# Side-chain replacements in a minibinder against Thermosporothrix Beta-Ig-H3/fasciclin

Target sequence: MSNIENVLQEKSYPVTFTALDTLIRATGLEYILQGDQPVTLFAPYDKAFEDLPLNVFDLLRENSKLTELLKFHIVPLRLSVGEMREAWESSMQASGENRVEEMQLQTLSDHLLRVDFGVEDELRVEGVDVIELDVQADNGVIHVIDKVLWPPDLSVDDFLARAPGESTP

Starting binder sequence: HRRDYGIKLNPEEQEEVRLMAIILDYFVKLIQNSEATYIMKKALKEGNVDGAIAGIYKETLEIFQEIIDVLQDAVEFLEDILAGN

The predicted pose of the binder on its target:
Amino acid sequence: MSNIENVLQEKSYPVTFTALDTLIRATGLEYILQGDQPVTLFAPYDKAFEDLPLNVFDLLRENSKLTELLKFHIVPLRLSVGEMREAWESSMQASGENRVEEMQLQTLSDHLLRVDFGVEDELRVEGVDVIELDVQADNGVIHVIDKVLWPPDLSVDDFLARAPGESTP
Amino acid sequence: HRRDYGIKLNPEEQEEVRLMAIILDYFVKLIQNSEATYIMKKALKEGNVDGAIAGIYKETLEIFQEIIDVLQDAVEFLEDILAGN
Repeated sequence: MSNIENVLQEKSYPVTFTALDTLIRATGLEYILQGDQPVTLFAPYDKAFEDLPLNVFDLLRENSKLTELLKFHIVPLRLSVGEMREAWESSMQASGENRVEEMQLQTLSDHLLRVDFGVEDELRVEGVDVIELDVQADNGVIHVIDKVLWPPDLSVDDFLARAPGESTP
Repeated sequence: HRRDYGIKLNPEEQEEVRLMAIILDYFVKLIQNSEATYIMKKALKEGNVDGAIAGIYKETLEIFQEIIDVLQDAVEFLEDILAGN
């Protein structure tokens, strides 16, 4: 029996989650991934963090911002691709002639995620391609992504800030 | 400490120890999940030792350089925490 955190830890090179797991534990969010409540995690694997112009310690210095960044990747519902597609199609039927090309998911942050269903079986989250769908865990689903998702009020620059003496405002 | 029967940590000290343990675990996993470790395990499993040995030595040196860089960043992070007012 494997919860989401166990599933992340069991993955092997080249799709490993060393950075993500460290960041989740450092912010105290691991209880969400270990708990009984269903969640969906859009999980950036290690390459996504390696491609950033910052390192794990830059992220750890900004614990409050890091916590909000990580919460943006977590949806408090179990959502496989099939479940998301069914919910999206039901929304389109209820709207009648209105077309909805994207679905919005409430995250644990203050922000919604935009999910795009492509022409085929492609799935994008905030414009980022999902490279591995529907990784099952006891308490939820993992969708693997190759880029970090950025909520509208955070960017890489927010983690590159130095001590006040180095930044002349 | 205030107690004679073992080490008791206040909440702030508990959080510091927890963060240090997480950072140490990060280093262990960084090595375990590295490309060098994967190449070594794959070479041993497939029995392709001759060609893999040179590759393993080269990859091992590269991971050592990466560890040095990460350790420098970790020292800066820990110094900032310890200097925190």

None of these binders has been made or assayed; all structures and effects on binding are computed predictions.

## E16T/E59L

The E16T/E59L mutant is predicted to bind more strongly than the starting design. Neither position, in binder helices 1 and 3 respectively, holds a steady target contact before or after. Binder Leu19 gains contact with target Ala26, so the benefit may be indirect. Both replacements are carried forward.

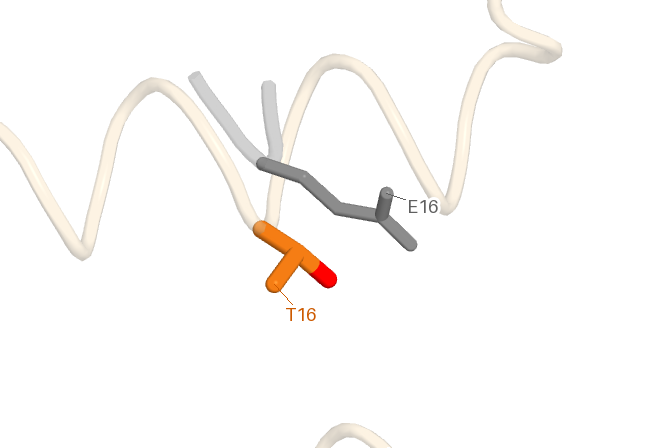
E16T, with no target residue near enough to draw; close-ups show old side chains in gray, new ones in orange and target residues in blue. Here and below, any dashes link polar atoms that lie close in one sampled model; the text goes by what most predictions agree on, which may be fewer bonds.

## D25W/F77V

D25W/F77V is predicted to destabilize the complex greatly relative to the best design so far. In binder helix 1, Trp25 lies against target Thr22 and Arg25 but cannot form the aspartate's salt bridge to Arg25. In helix 3, the smaller Val77 reaches target Phe57 but not Leu60 or Arg61, which the phenylalanine also covered. Either loss could contribute, and both replacements are discarded.

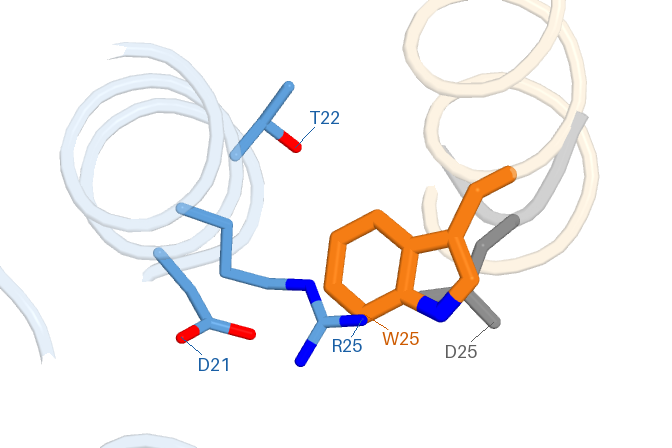
D25W beside target Asp21, Thr22 and Arg25.

## E15R/S34A/A74G

Predicted binding is essentially unchanged with E15R/S34A/A74G, which is not retained. Binder position 15 stays clear of the target, and loop position 34 still only grazes target Tyr13. Removing the Ala74 methyl group from helix 3 leaves little contact with target Phe57, a loss that appears tolerable in this combination.

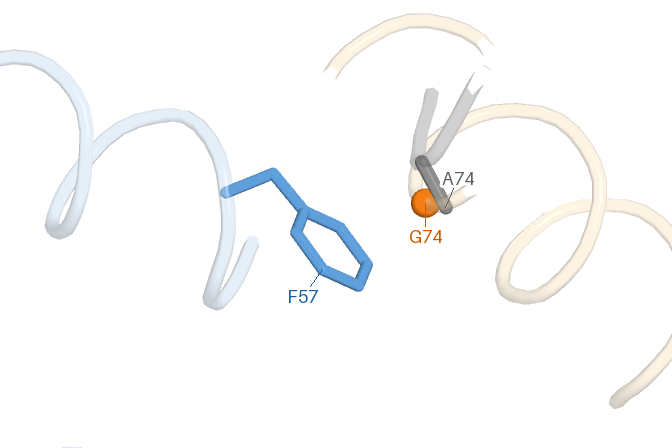
A74G beside target Phe57.

## E15D/K29R/E35T

With E15D/K29R/E35T, the modelled interaction gets weaker. Binder Asp15 makes no steady contact, Arg29 preserves the salt bridge to target Asp21 and adds contact with Thr18, and Thr35 in helix 2 hydrogen-bonds to target Tyr13. These local gains come with losses elsewhere: binder Arg18 and Leu19 disengage from target Ala26, and binder Leu30 from target Thr18. The losses may outweigh the gains, and the mutant is dropped.

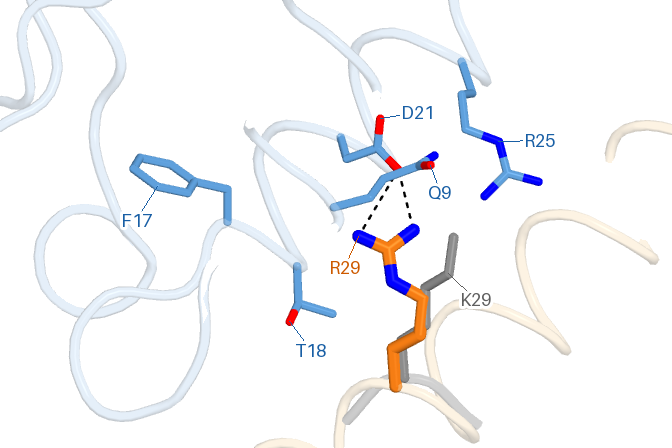
K29R with target Gln9, Phe17, Thr18, Asp21 and Arg25.

## D25E/D80S

D25E/D80S leaves the predicted stability of the complex about the same and is not kept. Binder Glu25 retains the negative charge and the salt bridge to target Arg25. Ser80, in helix 3, gives up the aspartate's salt bridge to target Arg61, suggesting that this charge pair is dispensable here.

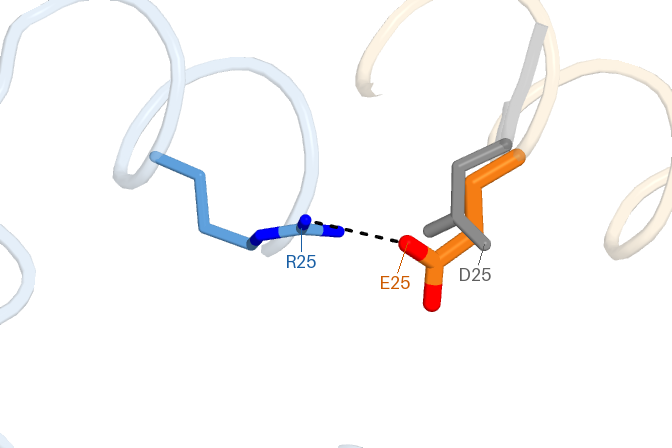
D25E beside target Arg25.

## K29R

On its own, K29R has no appreciable effect on predicted binding and is not adopted. Like the lysine, binder Arg29 pairs with target Asp21 while sitting near the like charge of target Arg25; it also rests against Thr18. This points to E15D, E35T or the combination as the source of the earlier triple mutant's decline.

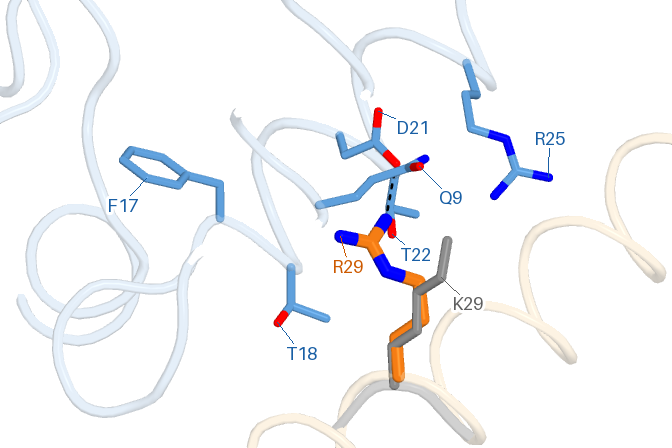
K29R with target Gln9, Phe17, Thr18, Asp21, Thr22 and Arg25.

## I22Q/I23M

Predicted binding is much weaker for I22Q/I23M. In binder helix 1, the polar Gln22 lies against target Ala26 and Leu60 instead of Arg25, while Met23 still meets target Phe57. The binder shifts, and its Arg18 loses the hydrogen bonds to the backbone of target Arg25 and Ala26. The branched isoleucines may help seat this helix, and both stay.

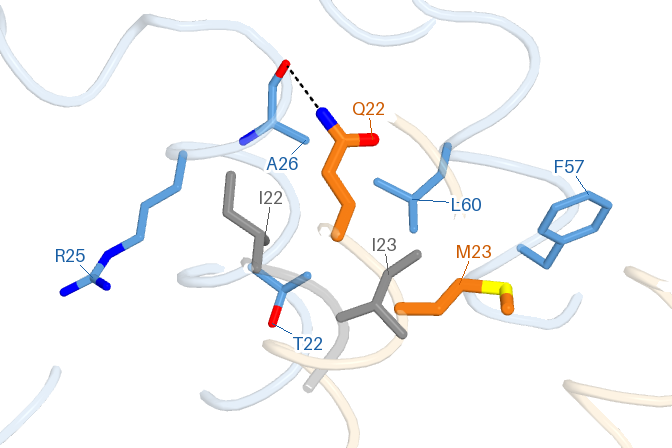
I22Q/I23M with target Thr22, Arg25, Ala26, Phe57 and Leu60.

## D73E

The modelled interaction is about as strong with D73E as without it. The longer side chain in binder helix 3 keeps contact with target Phe57 but loses the hydrogen bond to target Asn55, which therefore seems to contribute little. Asp73 remains.

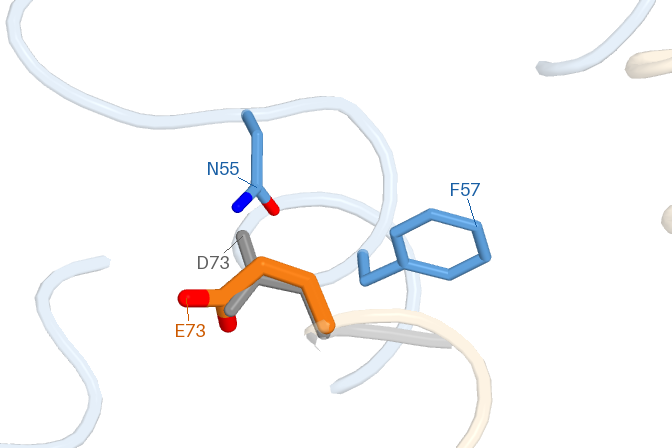
D73E beside target Asn55 and Phe57.

## E76Y/F77R

E76Y/F77R is predicted to destabilize the complex severely and is rejected. Binder Tyr76 lacks even the glutamate's marginal contact with target Arg61. Binder Arg77 still meets target Phe57 and Arg61, but loses Leu60 and puts a positive charge beside that of Arg61. Together with the F77V-containing mutant, this suggests that the site prefers a large nonpolar side chain, although neither mutant isolates position 77.

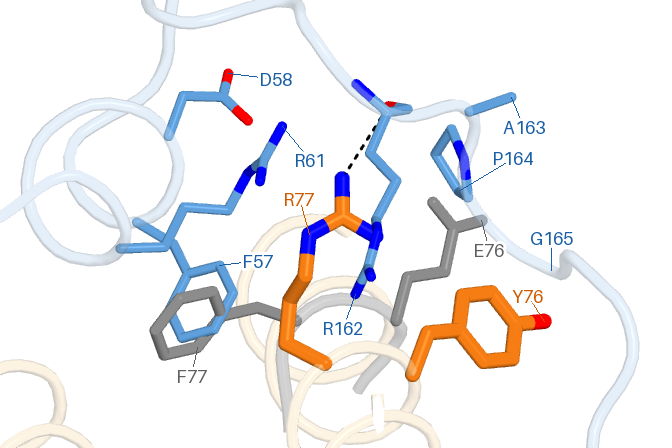
F77R and E76Y, with the old binder overlaid on the new pose, near target Phe57, Asp58, Arg61 and residues Arg162 to Gly165.

## L30H/D80Q

The L30H/D80Q mutant shows weaker predicted binding and is set aside. In binder helix 1, His30 only brushes target Thr18, where the leucine fitted closely. Binder Gln80 forfeits the salt bridge to target Arg61, and binder Tyr26 loses contact with target Phe57. Since that bridge was expendable in D25E/D80S, the more polar histidine is a plausible but unproven cause.

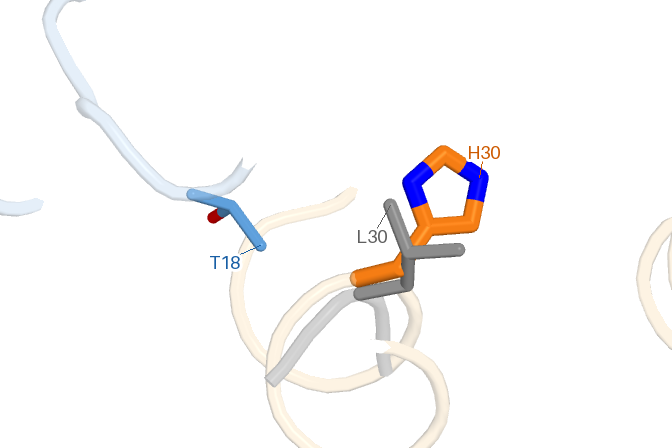
L30H beside target Thr18.

## Y26F

Y26F makes no real difference to the modelled interaction. Binder Phe26, in helix 1, covers the same target residues as the tyrosine: Thr18, Thr22, Val56 and Phe57. The aromatic ring appears to do the work without the hydroxyl group. Tyr26 is kept.

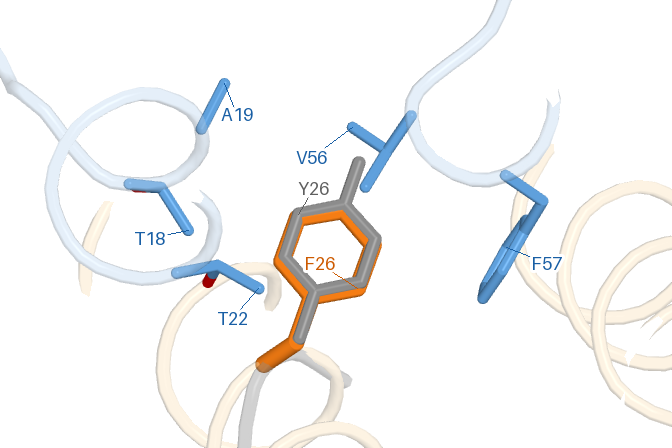
Y26F with target Thr18, Ala19, Thr22, Val56 and Phe57.

## E15I/L19F/S34T

Combining E15I/L19F/S34T is predicted to destabilize the complex. Binder Ile15 has no steady target contact, Phe19 lies on target Ala26 as the leucine did, and Thr34 remains at the fringe of target Tyr13. The contacts do not explain the decline, and none of the replacements is retained.

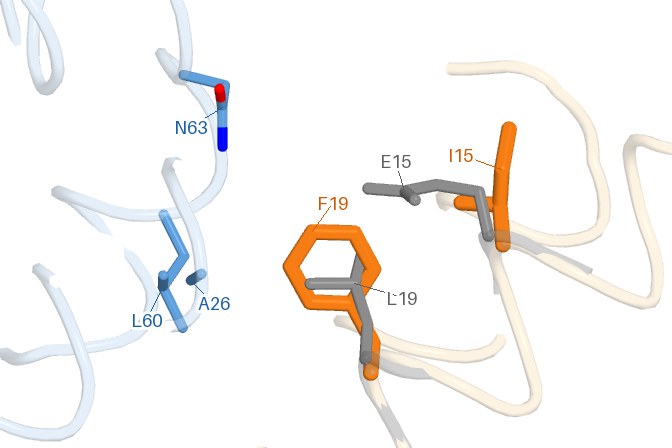
L19F and E15I with target Ala26, Leu60 and Asn63.

## G55E

Predicted binding is stronger with G55E. This position in binder helix 3 makes no steady target contact as either residue. Glutamate favors helical structure more than glycine does, so a steadier helix is a possible explanation. G55E joins E16T/E59L in the best design so far.

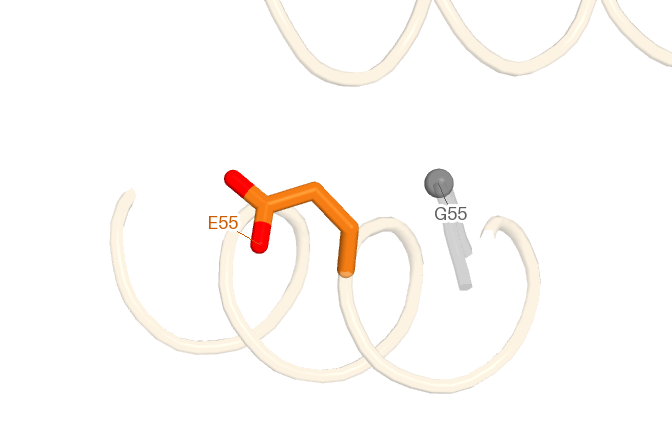
G55E, with the old binder overlaid on the new pose and no target residue near enough to draw.

## I23L

I23L makes the modelled interaction weaker and is not kept. Binder Leu23 holds on to target Phe57 and adds Leu60, but the binder moves: its Leu19 and Ile22 leave target Ala26 and Arg25 for Leu60, and its Arg18 loses the hydrogen bond to the target Arg25 backbone. A similar shift accompanied I22Q/I23M, so shape, beyond hydrophobicity, appears to matter at position 23.

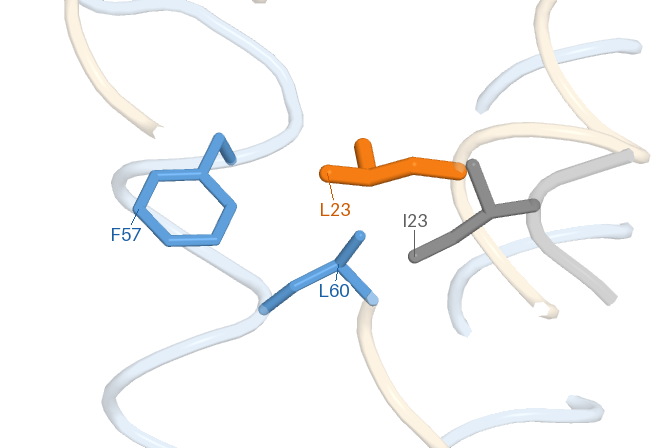
I23L beside target Phe57 and Leu60.

## S34T/E35S

For S34T/E35S, predicted binding is far weaker. Binder Thr34 skims target Tyr13 as the serine did. The short Ser35 still touches that tyrosine but lacks the hydrogen bond that Glu35 makes in the best design so far. That loss may contribute, but Thr35 formed such a bond in a mutant that also declined, and S34T has likewise appeared in a weaker one. Both replacements are discarded.

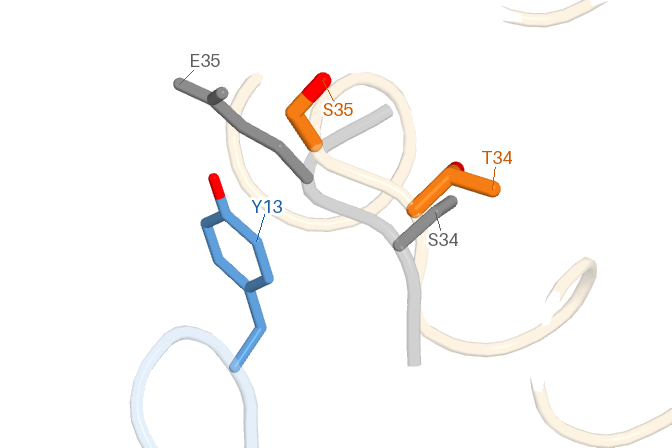
E35S and S34T beside target Tyr13.

## K29A/A74I

The complex is predicted to be less stable with K29A/A74I, which is dropped. Binder Ala29 cannot form the salt bridge to target Asp21, while the bulkier Ile74 stays against target Phe57. The binder shifts toward target Leu60, and its Arg18 and Ile22 release target Arg25. Crowding at position 74 or the shortened side chain at 29 could be responsible.

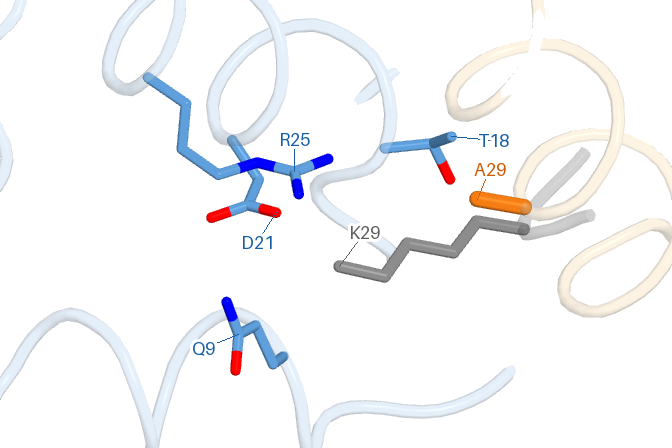
K29A with target Gln9, Thr18, Asp21 and Arg25.

## F27P/K29R/I63L

F27P/K29R/I63L is predicted to stabilize the complex, and all three replacements are carried forward. Binder positions 27 (helix 1) and 63 (helix 3) have no steady target contact before or after. Binder Arg29 now only grazes target Gln9 and Thr18, with neither the Asp21 salt bridge nor the unfavorable proximity to target Arg25, and binder Leu19 leaves target Ala26. The contacts give no clear reason for the gain. Proline usually disrupts helices, so this result should not be generalized.

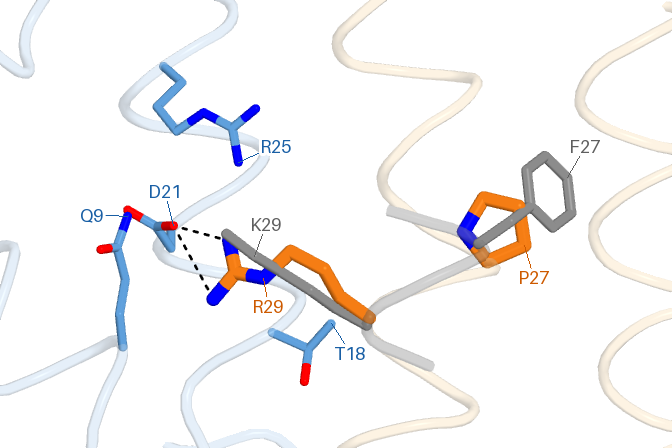
K29R and F27P with target Gln9, Thr18, Asp21 and Arg25.

## V28I

Predicted binding holds level with V28I. The replacement adds a methylene group at a position in binder helix 1 that has no steady target contact in either form. It is not adopted.

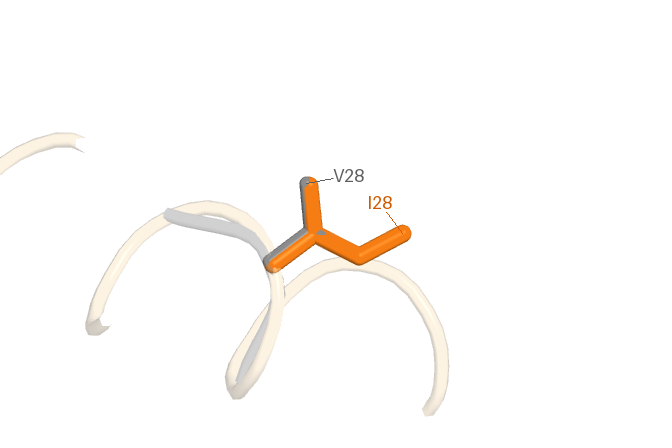
V28I, with no target residue near enough to draw.

## Final design and target preferences

The best design overall carries E16T/F27P/K29R/G55E/E59L/I63L. Its predicted binding is far stronger than that of the starting design, and its interface is modelled with confidence.

Final binder sequence: HRRDYGIKLNPEEQETVRLMAIILDYPVRLIQNSEATYIMKKALKEGNVDGAIAEIYKLTLELFQEIIDVLQDAVEFLEDILAGN

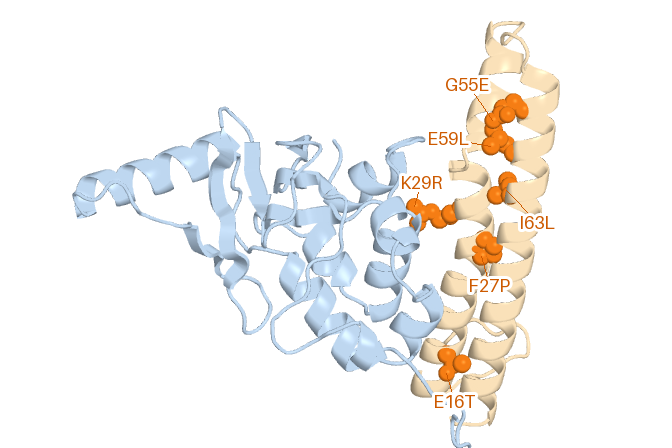
The final complex, with the target in pale blue, the binder in pale orange and side chains that differ from the start as orange spheres.

The predictions favor a nonpolar cluster around target Phe57, supplied by binder Ile23, Tyr26, Val70, Ala74 and Phe77. Position 23 does best as isoleucine, and position 26 accepts either tyrosine or phenylalanine. Position 74 appears to suit a small residue, and position 77 a large hydrophobic one that also reaches target Leu60 and Arg61.

Around target Arg25, the favored arrangement has binder Arg18 hydrogen-bonding to the backbone, Ile22 lying alongside and an acidic residue at position 25. Binder Leu30 and Asn33 engage target Thr18, while binder Glu35 and Tyr38 hold target Tyr13. The salt bridges from binder positions 29 and 80 and the hydrogen bond from Asp73 appear less important.

The predictions argue against replacements that shift helix 1 from target Arg25 toward Leu60. More tentatively, because these came in combinations, they disfavor small or positively charged residues at binder position 77, tryptophan at 25, histidine at 30 and short side chains at 35. Every predicted gain involves positions without steady target contacts, which favors preserving the main interface while varying the helices that support it.